# Designing a minibinder against a solute-binding protein

The target was a solute-binding protein family 3/N-terminal domain-containing protein from Pseudomonadota.

Target sequence: MQVKQAIKLLAVALLAALSFTRSPLGAASVAAAETVRVAHDQRFPPFAEVVDGHSAGLAVDVLKAAATQAGLELVLVPVPFVEVQKTLEDGRADAIFPLAINPERVKLFDFSAPLVVTGGALFVRSGAPTPDFAALTGKTVTTPKTGPLAEYIAKRYPDVKLLVTANYDESLNQLVSGQADAAALNFQAGARIARMVVPGKVTEPKTLFWELPLAVAVPKGRRADLVDKLNGGIAAIRADGTWQKINDAYLAQ

Starting binder sequence: MAKKVKDMTDQELYEYLESEYDLPGPEAELRLQFLKEFFPDVDLSTEEGKKEVKEYRNKLKKRS

Structure prediction before any mutation:
């Protein structure tokens, strides 16, 4: 982290070294943190969205913590989801997040390590072993009609008996009542709703059957320096427990 | 201009998804992956292509 000459930045309590009570030329210079504009979908709940005019969400909190570790100052730029990638093309942003990593996109972008991993997960009654889909042949899986998981399971695992429900609550109730052997839900949304609706009655999954690793993306070949800094910050918050605290706080709401 | 799903850019797919669904971003991302995996040769600019994708979804909506 570098900061510019202390006279320009005299925050009394913050970074006492920035007050420059010592000679700025004879001490380690405190430069202003690099400012990075990062655009995101204004409607990517629960990971990134706008709440009361401000960027909010699980991925926002992880990114802010990683950026602090990396000495970066963020300017978050929420936009409609069809605009997110265009912000890199037209220079409104230096990076975008959260973007799912996939083989086609790695030809166009360099990605940070994942901020979070989301996607489809299998919930079971407490005390039951967590299955893979091979163990669910001929068994019943419940899932809401509102997401793509019903179509995915029907196409990918046609030997599973599928109960399509109106919402998460109905799927969780079918699971708890024994009408279904598992519920297929988004990992984070499913965990949060299960804690609210059927506390203590389901086992939260440790693995996903359909993954979206969500990361920061920059144009390929353009900002390896930024990716390296973000990866360092992400590794640091994973190692010191900050990442886990942020995730636990989200799930407790 | 006729394009198969496998040849569509993210931008083109996002515009299709926005026009056909009211999905938050995570659901749109999963739907994009689903289309590319299971309907790569479908032309979504045609009525036949749109029907093929929607007909599959509509069958699932009737099952509960």
């Amino acid at each position: 982290m570098q900061v510019k000459q202390a006279i320009k930045l005299l925050a009394v309590a913050l970074l006492a070294a920035l007050s420059f009570t010592r000679s700025p030329l004879g001490a380690a210079s405190v430069a202003a943190a690099e400012t990075v504009r990062v655009a995101h979908d204004q409607r990517f709940p629960p990971f990134a969205e706008v709440v009361d005019g401000h960027s909010a969400g699980l991925a926002v909190d992880v990114l802010k913590a990683a950026a602090t570790q990396a000495g970066l100052e963020l300017v978050l730029v929420p936009v409609p989801f069809v605009e997110v990638q265009k912000t890199l093309e037209d220079g409104r942003a230096d990076a975008i997040f959260p973007l799912a990593i996939n083989p086609e996109r790695v030809k166009l972008f360099d990605f940070s390590a994942p901020l979070v991993v989301t996607g489809g997960a299998l919930f079971v009654r407490s005390g039951a072993p967590t299955p893979d889909f091979a163990a669910l042949t001929g068994k019943t899986v419940t899932t809401p009609k509102t997401g793509p998981l019903a179509e995915y399971i029907a196409k990918r695992y046609p030997d599973v008996k599928l109960l399509v429900t109106a919402n998460y609550d109905e799927s969780l109730n079918q699971l708890v009542s024994g009408q279904a052997d598992a519920a297929a839900l988004n990992f984070q949304a499913g965990a949060r709703i299960a804690r609210m609706v059927v506390p203590g009655k389901v086992t939260e999954p440790k693995t996903l059957f359909w993954e979206l690793p969500l990361a920061v993306a920059v144009p390929k070949g353009r900002r390896a320096d930024l990716v390296d800094k973000l990866n360092g910050g992400i590794a640091a918050i994973r190692a010191d427990g900050t990442w886990q605290k942020i995730n636990d706080a989200y799930l407790a709401q | 201009m006729a394009k198969k799903v496998k040849d569509m850019t993210d931008q083109e797919l996002y515009e299709y998804l926005e026009s056909e669904y009211d999905l938050p971003g995570p659901e749109a991302e999963l739907r994009l992956q689903f289309l590319k995996e299971f309907f790569p040769d479908v032309d979504l600019s045609t009525e036949e292509g749109k029907k093929e994708v929607k007909e599959y979804r509509n069958k699932l909506k009737k099952r509960s």

All structures and effects on binding were predicted by computer, and none was measured.

## Around the target's Glu151 and Lys155

The first variant carried Arg31Glu in the binder's second helix, where the arginine had rested on the target's Pro148 and formed a salt bridge with its Glu151. Computed binding went down, and the starting design was kept. Glu31 put a negative charge beside Glu151, probably turning an attraction into a repulsion.

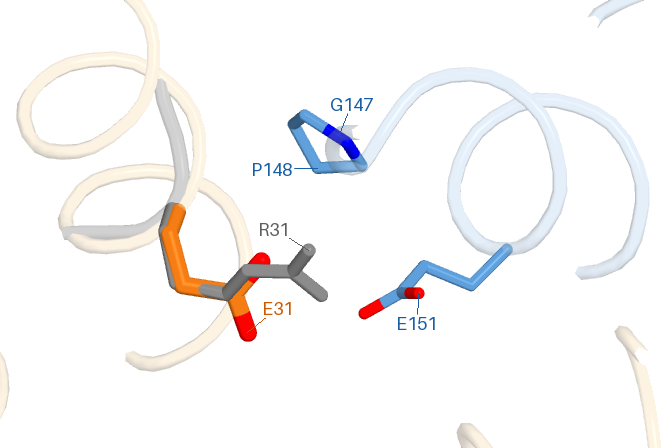
Arg31Glu beside the target's Gly147, Pro148 and Glu151, with the old side chain gray, the new one orange and target residues blue. Only one of the repeated predictions is pictured each time, with dashes for its possible hydrogen bonds; only those that persist from model to model count as bonds in the text.

Pro24Tyr and Tyr56Phe came together. The binder's loop residue Pro24 had touched the target's Pro45, while Tyr56, in the third helix, had lain against the target's Glu151 and Lys155 and hydrogen-bonded to the latter's backbone. Computed binding went up, making this the best design so far. Tyr24 reached the target's Arg43 as well as Pro45, and Phe56 kept its packing without the hydrogen bond. The broader loop contact may have helped, but neither edit was tested alone.

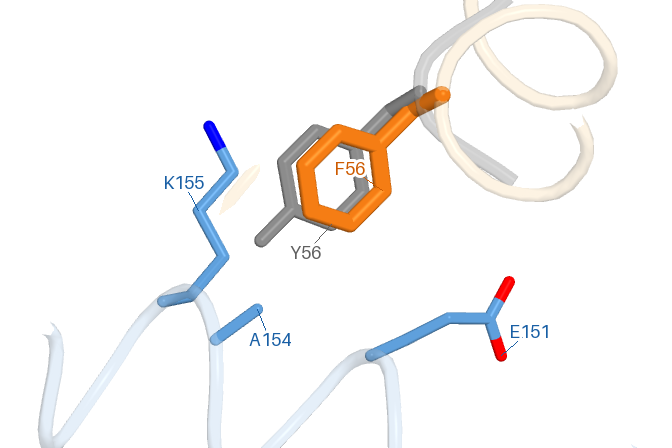
Tyr56Phe with the target's Glu151, Ala154 and Lys155.

## Charges facing the target's Glu104, Arg156 and Glu151

The next variant combined Asp10Glu and Glu37Gln. In the first helix, Asp10 had hydrogen-bonded to the target's Asn102 and paired with its Arg105, while lying close to its negatively charged Glu104. Glu37, in the second helix, had formed a salt bridge with the target's Arg156. The pair lowered computed binding and was dropped. Glu10 kept much the same partners, whereas Gln37 only grazed the target's Tyr152, so the missing bridge was a plausible cause.

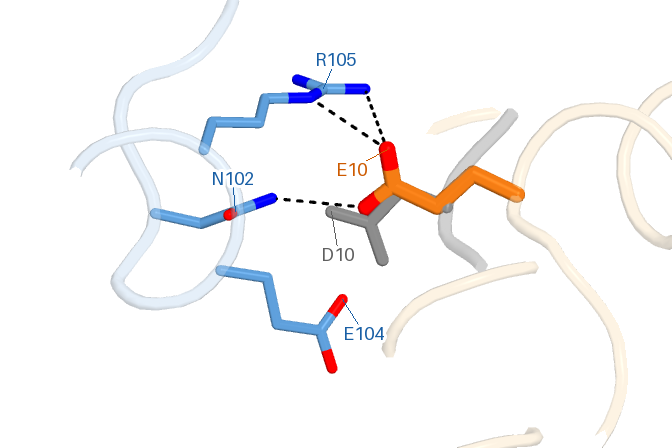
Asp10Glu among the target's Asn102, Glu104 and Arg105.

Glu37Lys changed only the binder's partner for the target's Arg156. Computed binding fell steeply, and the edit was discarded. The variant could not be placed reliably on the target, so its contacts were unknown. In the earlier arrangement, lysine would have faced another positive charge, which suggested repulsion.

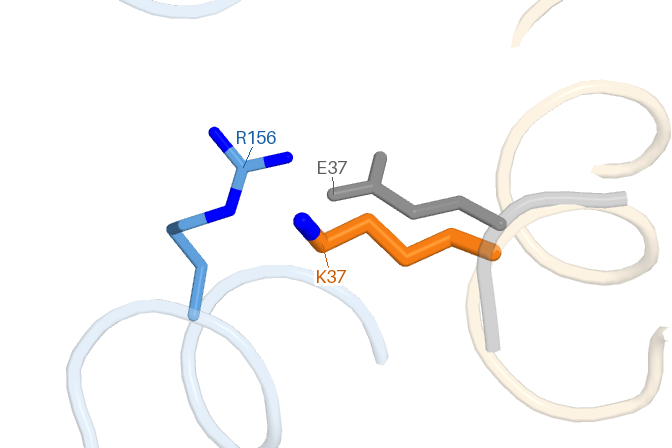
Glu37Lys laid onto the earlier design's pose, near the target's Arg156.

Lys36Tyr and Glu37Trp replaced neighbouring binder residues that had formed salt bridges with the target's Glu104 and Arg156, respectively. Computed binding went down, and neither edit was kept. Tyr36 found no lasting partner, while Trp37 settled against the target's Tyr152 and Trp210. The added aromatic packing apparently could not make up for the lost charge pairs.

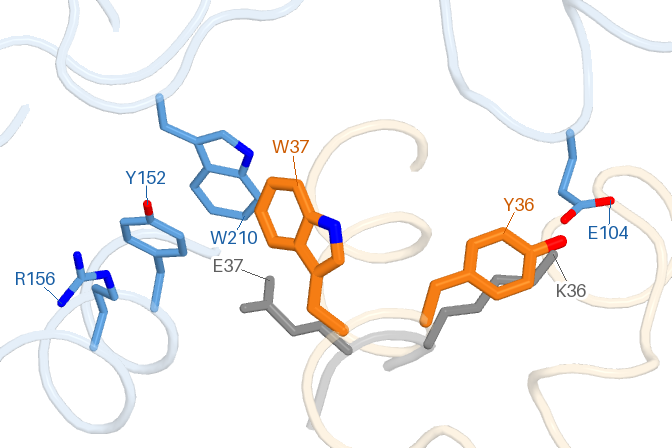
Lys36Tyr and Glu37Trp with the target's Glu104, Tyr152, Arg156 and Trp210.

Arg31Lys altered the arginine that, in the best design so far, touched the target's Pro148, paired with its Glu151 and hydrogen-bonded to the backbone of its Gly147. Computed binding held about level, and arginine stayed. Lysine lost the hydrogen bond but preserved the packing and the salt bridge. Set beside Arg31Glu, this suggested that positive charge mattered more here than arginine's particular shape.

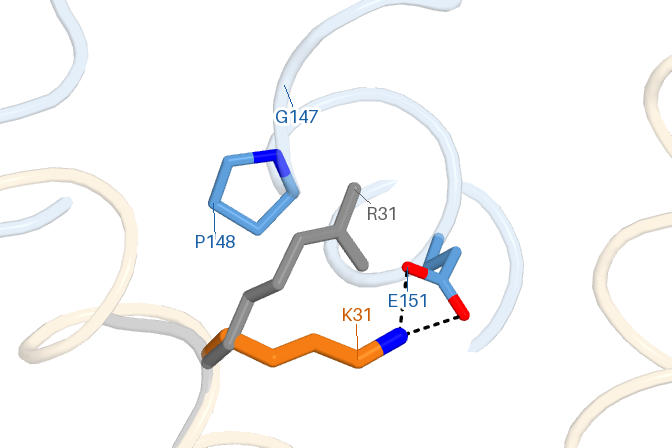
Arg31Lys next to the target's Gly147, Pro148 and Glu151.

## Along the target helix from Ala150 to Arg156

Phe38Leu was paired with Arg57Lys. Phe38, in the binder's second helix, had lain across the target's Tyr152, Lys155 and Arg156, and Arg57, in the third, had formed a salt bridge with the target's Glu151. Computed binding dropped, so both edits were left behind. Leu38 reached only Lys155, and Lys57 touched Glu151 without bridging to it. Either loss could have mattered, since leucine lacks a broad ring and lysine has less reach than arginine.

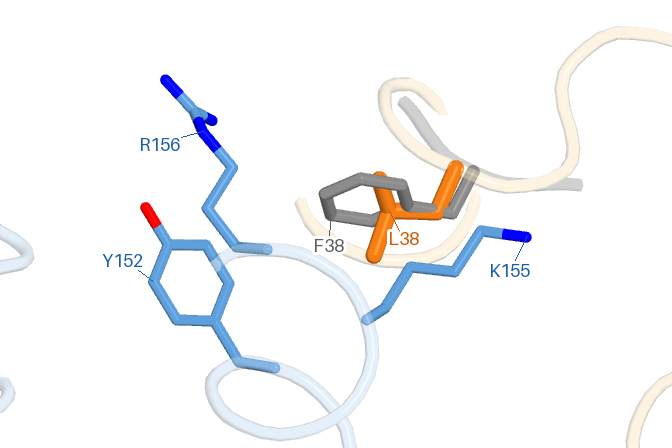
Phe38Leu against the target's Tyr152, Lys155 and Arg156.

Arg57Lys appeared again, now with Leu60Tyr, which replaced a third-helix leucine resting on the target's Ala150, Glu151 and Ala154. There was little change in computed binding, and the variant was not adopted. Lys57 again lacked the salt bridge, and Tyr60 touched Glu151 and Ala154 but not Ala150. This pointed toward Phe38Leu as the costlier edit in the preceding variant, although tyrosine might have masked a penalty from Lys57.

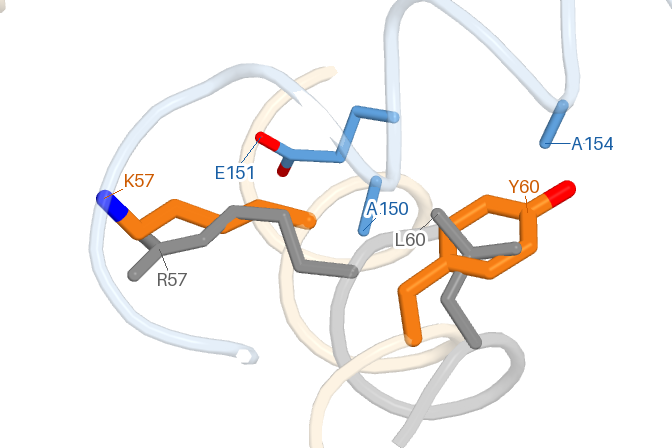
Leu60Tyr and Arg57Lys beside the target's Ala150, Glu151 and Ala154.

## The binder's first helix and the surrounding contacts

Asp10Ser came with Lys61Leu. Asp10 had sat among the target's Asn102, Glu104 and Arg105, and Lys61, in the third helix, had touched the target's Lys145. Computed binding rose, and both edits entered the best design so far. Ser10 gave up the bridge to Arg105 but hydrogen-bonded to Asn102 and Glu104, while Leu61 still leaned on Lys145. Each edit removed a charge from beside a like charge, so either might have contributed.

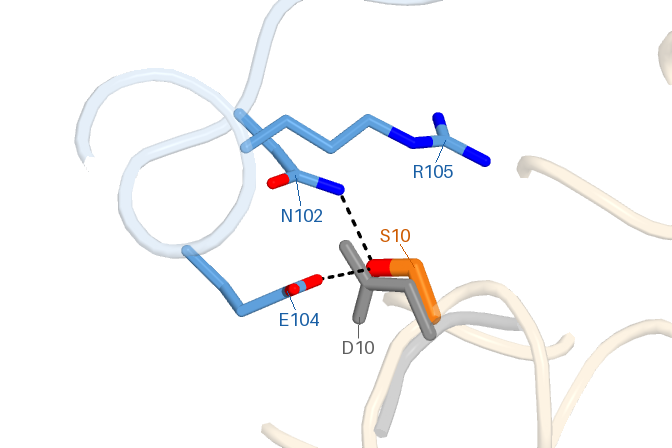
Asp10Ser with the target's Asn102, Glu104 and Arg105.

Glu18Arg and Phe34Val followed. Glu18, in the first helix, had only brushed the target's Arg43 and Phe81, whereas Phe34, in the second, had nestled among the target's Glu151, Tyr152, Lys155 and Trp210. Computed binding went down sharply, and the pair was rejected. Arg18 brought positive charge close to Arg43, and the small Val34 no longer reached Tyr152 or Lys155. Repulsion and lost packing were both plausible causes, and their shares could not be separated.

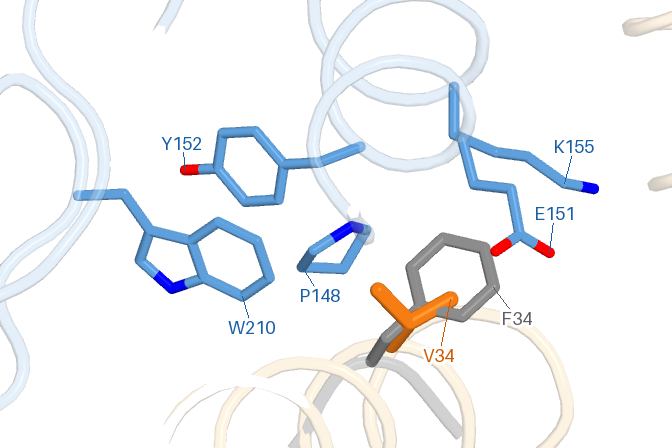
Phe34Val amid the target's Pro148, Glu151, Tyr152, Lys155 and Trp210.

## The binder's third helix

Leu60Val shortened the side chain lying on the target's Ala150, Glu151 and Ala154. This raised computed binding, and valine was carried forward. Val60 kept the same partners, but the binder's tail shifted: Arg63 now touched the target's Leu162 and made a backbone-to-backbone hydrogen bond with its Val164, which the binder's Ser64 no longer touched. The smaller residue may have let the tail settle against this target strand.

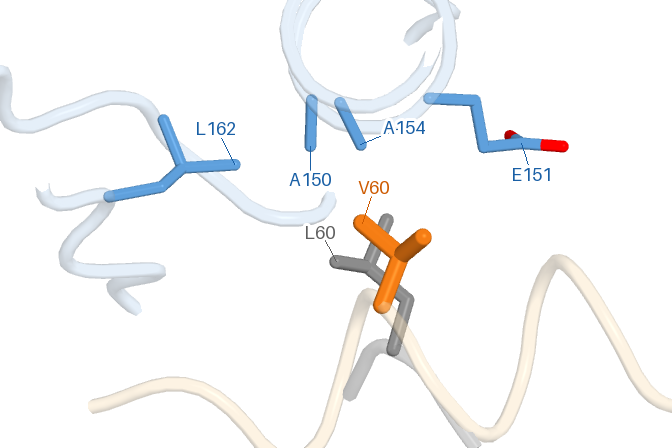
Leu60Val near the target's Ala150, Glu151, Ala154 and Leu162.

Val60Asn then put a polar side chain of similar size on the same patch. Computed binding declined, so valine remained. Asn60 touched only the target's Ala154, and the binder's Arg63 lost its backbone hydrogen bond. The target's alanine methyl groups probably suited a nonpolar surface, which valine, leucine and the tyrosine ring could all offer.

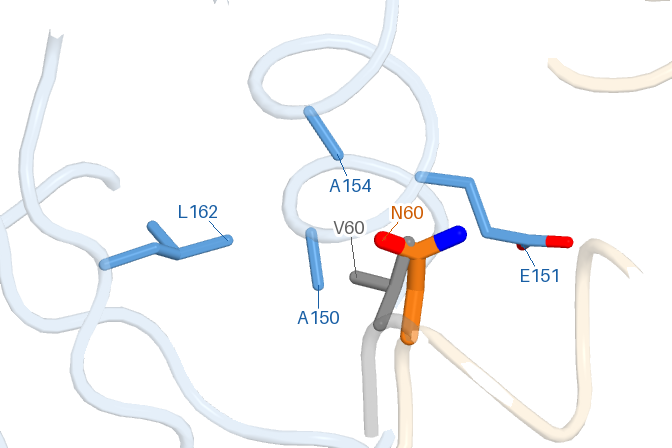
Val60Asn with the target's Ala150, Glu151, Ala154 and Leu162.

Val53Ile enlarged a third-helix residue that had no persistent contact with the target. Computed binding stayed about where it was, and the edit was not retained. Isoleucine found no steady partner either, which probably explained the lack of effect.

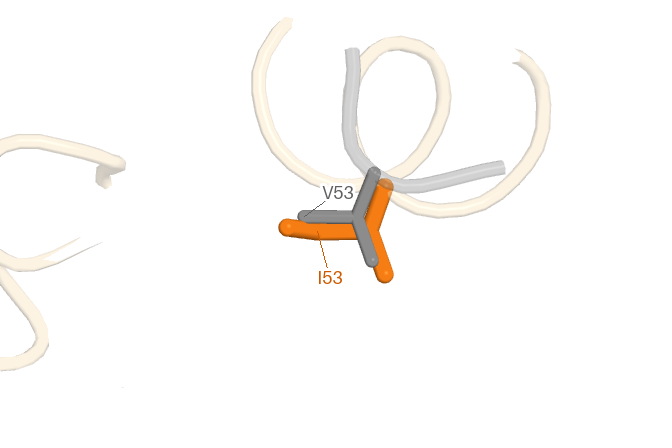
Val53Ile in the binder, with no target residue near enough to be drawn.

## The binder's first and second helices

Leu30Ile and Lys36Arg both lay in the second helix. Leu30 had fitted against the target's Pro148, Trp210 and Leu212, and Lys36 had paired with the target's Glu104. Together they sent computed binding down and were set aside. Ile30 lost touch with Leu212, and Arg36 contacted Glu104 without a salt bridge. Both edits preserved chemical class, so side-chain geometry seemed to matter at one position or both.

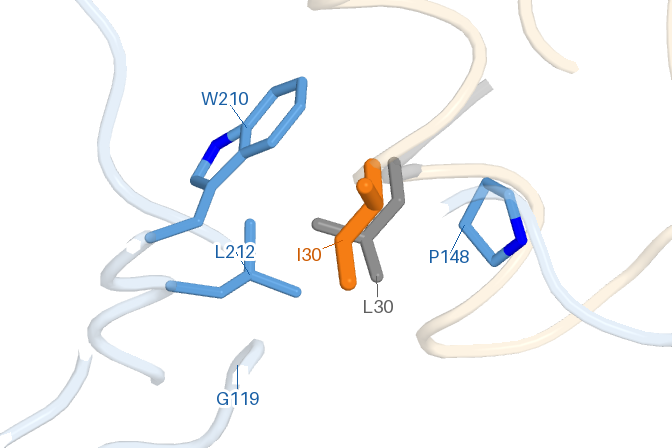
Leu30Ile among the target's Gly119, Pro148, Trp210 and Leu212.

Ser19Lys added a charge to the first helix, where serine had made no regular contact with the target. Computed binding was essentially unchanged, and serine was kept. The lysine also lacked a stable partner, so its charge was presumably too remote to count.

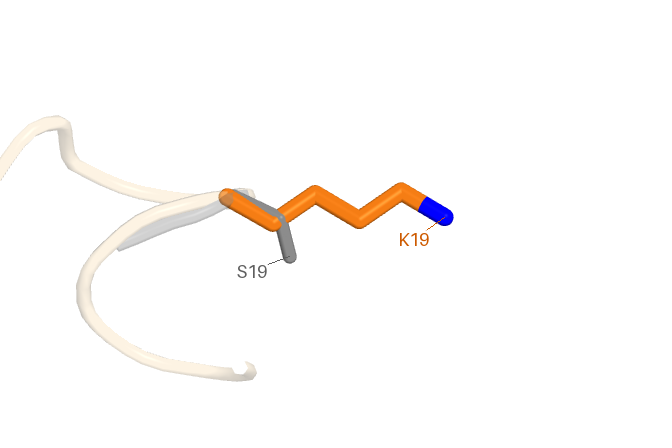
Ser19Lys in the binder, with no target residue close enough to appear.

Pro26Arg replaced a proline at the start of the second helix that had rested on the target's Phe44 and Phe47. Computed binding hardly moved, and the best design so far stood. Arg26 kept the Phe47 contact, lost Phe44 and hydrogen-bonded to the target's Asn186, while the binder's Glu27 and Arg31 lost their contacts with the target's Gly147. The gains and losses may have cancelled.

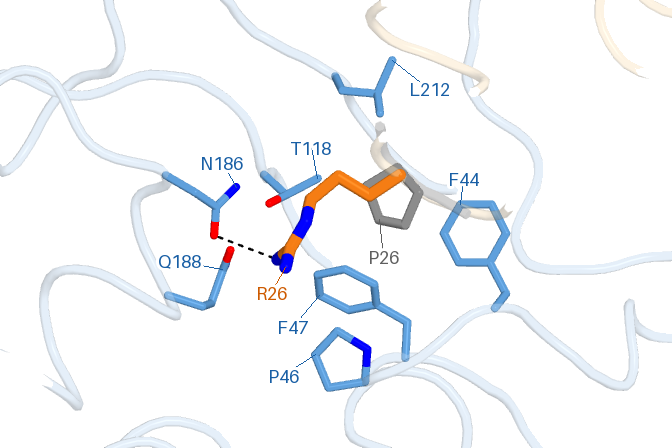
Pro26Arg with nearby target residues, including Phe44, Phe47 and Asn186.

## The whole interface

The best design overall came from the Leu60Val variant and carried Asp10Ser, Pro24Tyr, Tyr56Phe, Leu60Val and Lys61Leu. Its computed binding was far above that of the start, and its interface was predicted with confidence.

Final binder sequence: MAKKVKDMTSQELYEYLESEYDLYGPEAELRLQFLKEFFPDVDLSTEEGKKEVKEFRNKVLKRS

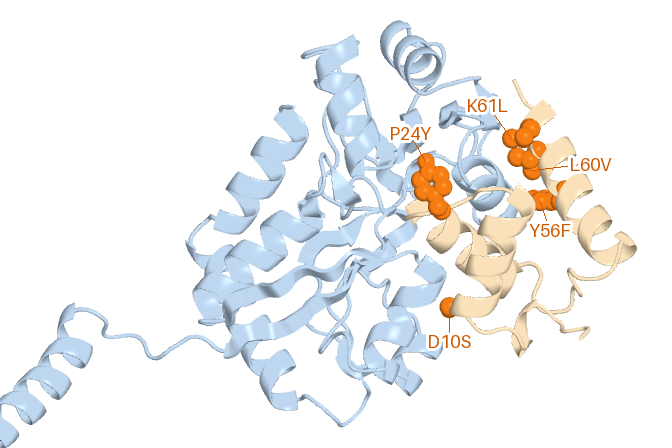
The final complex, with the target pale blue, the binder pale orange and side chains that differ from the start as orange spheres.

The binder's second helix carried much of the modelled interface. The predictions favored keeping Leu30 against the target's Pro148, Trp210 and Leu212, and the large rings of Phe34 and Phe38 against the target's Tyr152 and Lys155, although each was changed only alongside another edit. They also favored complementary charges: a positive residue at binder position 31 for the target's Glu151, glutamate at 37 near its Arg156 and, less certainly, lysine at 36 for its Glu104. The Glu37 bridge appeared in earlier designs but was not among the final contacts. The binder's Asp22 and Glu29 paired with the target's Arg43 and Arg105 but were never varied.

Around this core, the predictions favored a compact nonpolar residue at binder position 60. As pairs, they favored a small neutral hydrogen-bonding residue at 10 with leucine at 61, and tyrosine at 24 with phenylalanine at 56. The edits at 19, 26 and 53 made little difference. For predicted binding, the things to avoid were like charges facing the target's Glu151 or Arg156, and possibly its Arg43, along with smaller side chains in place of the core phenylalanines and a polar amide on the target's alanine patch.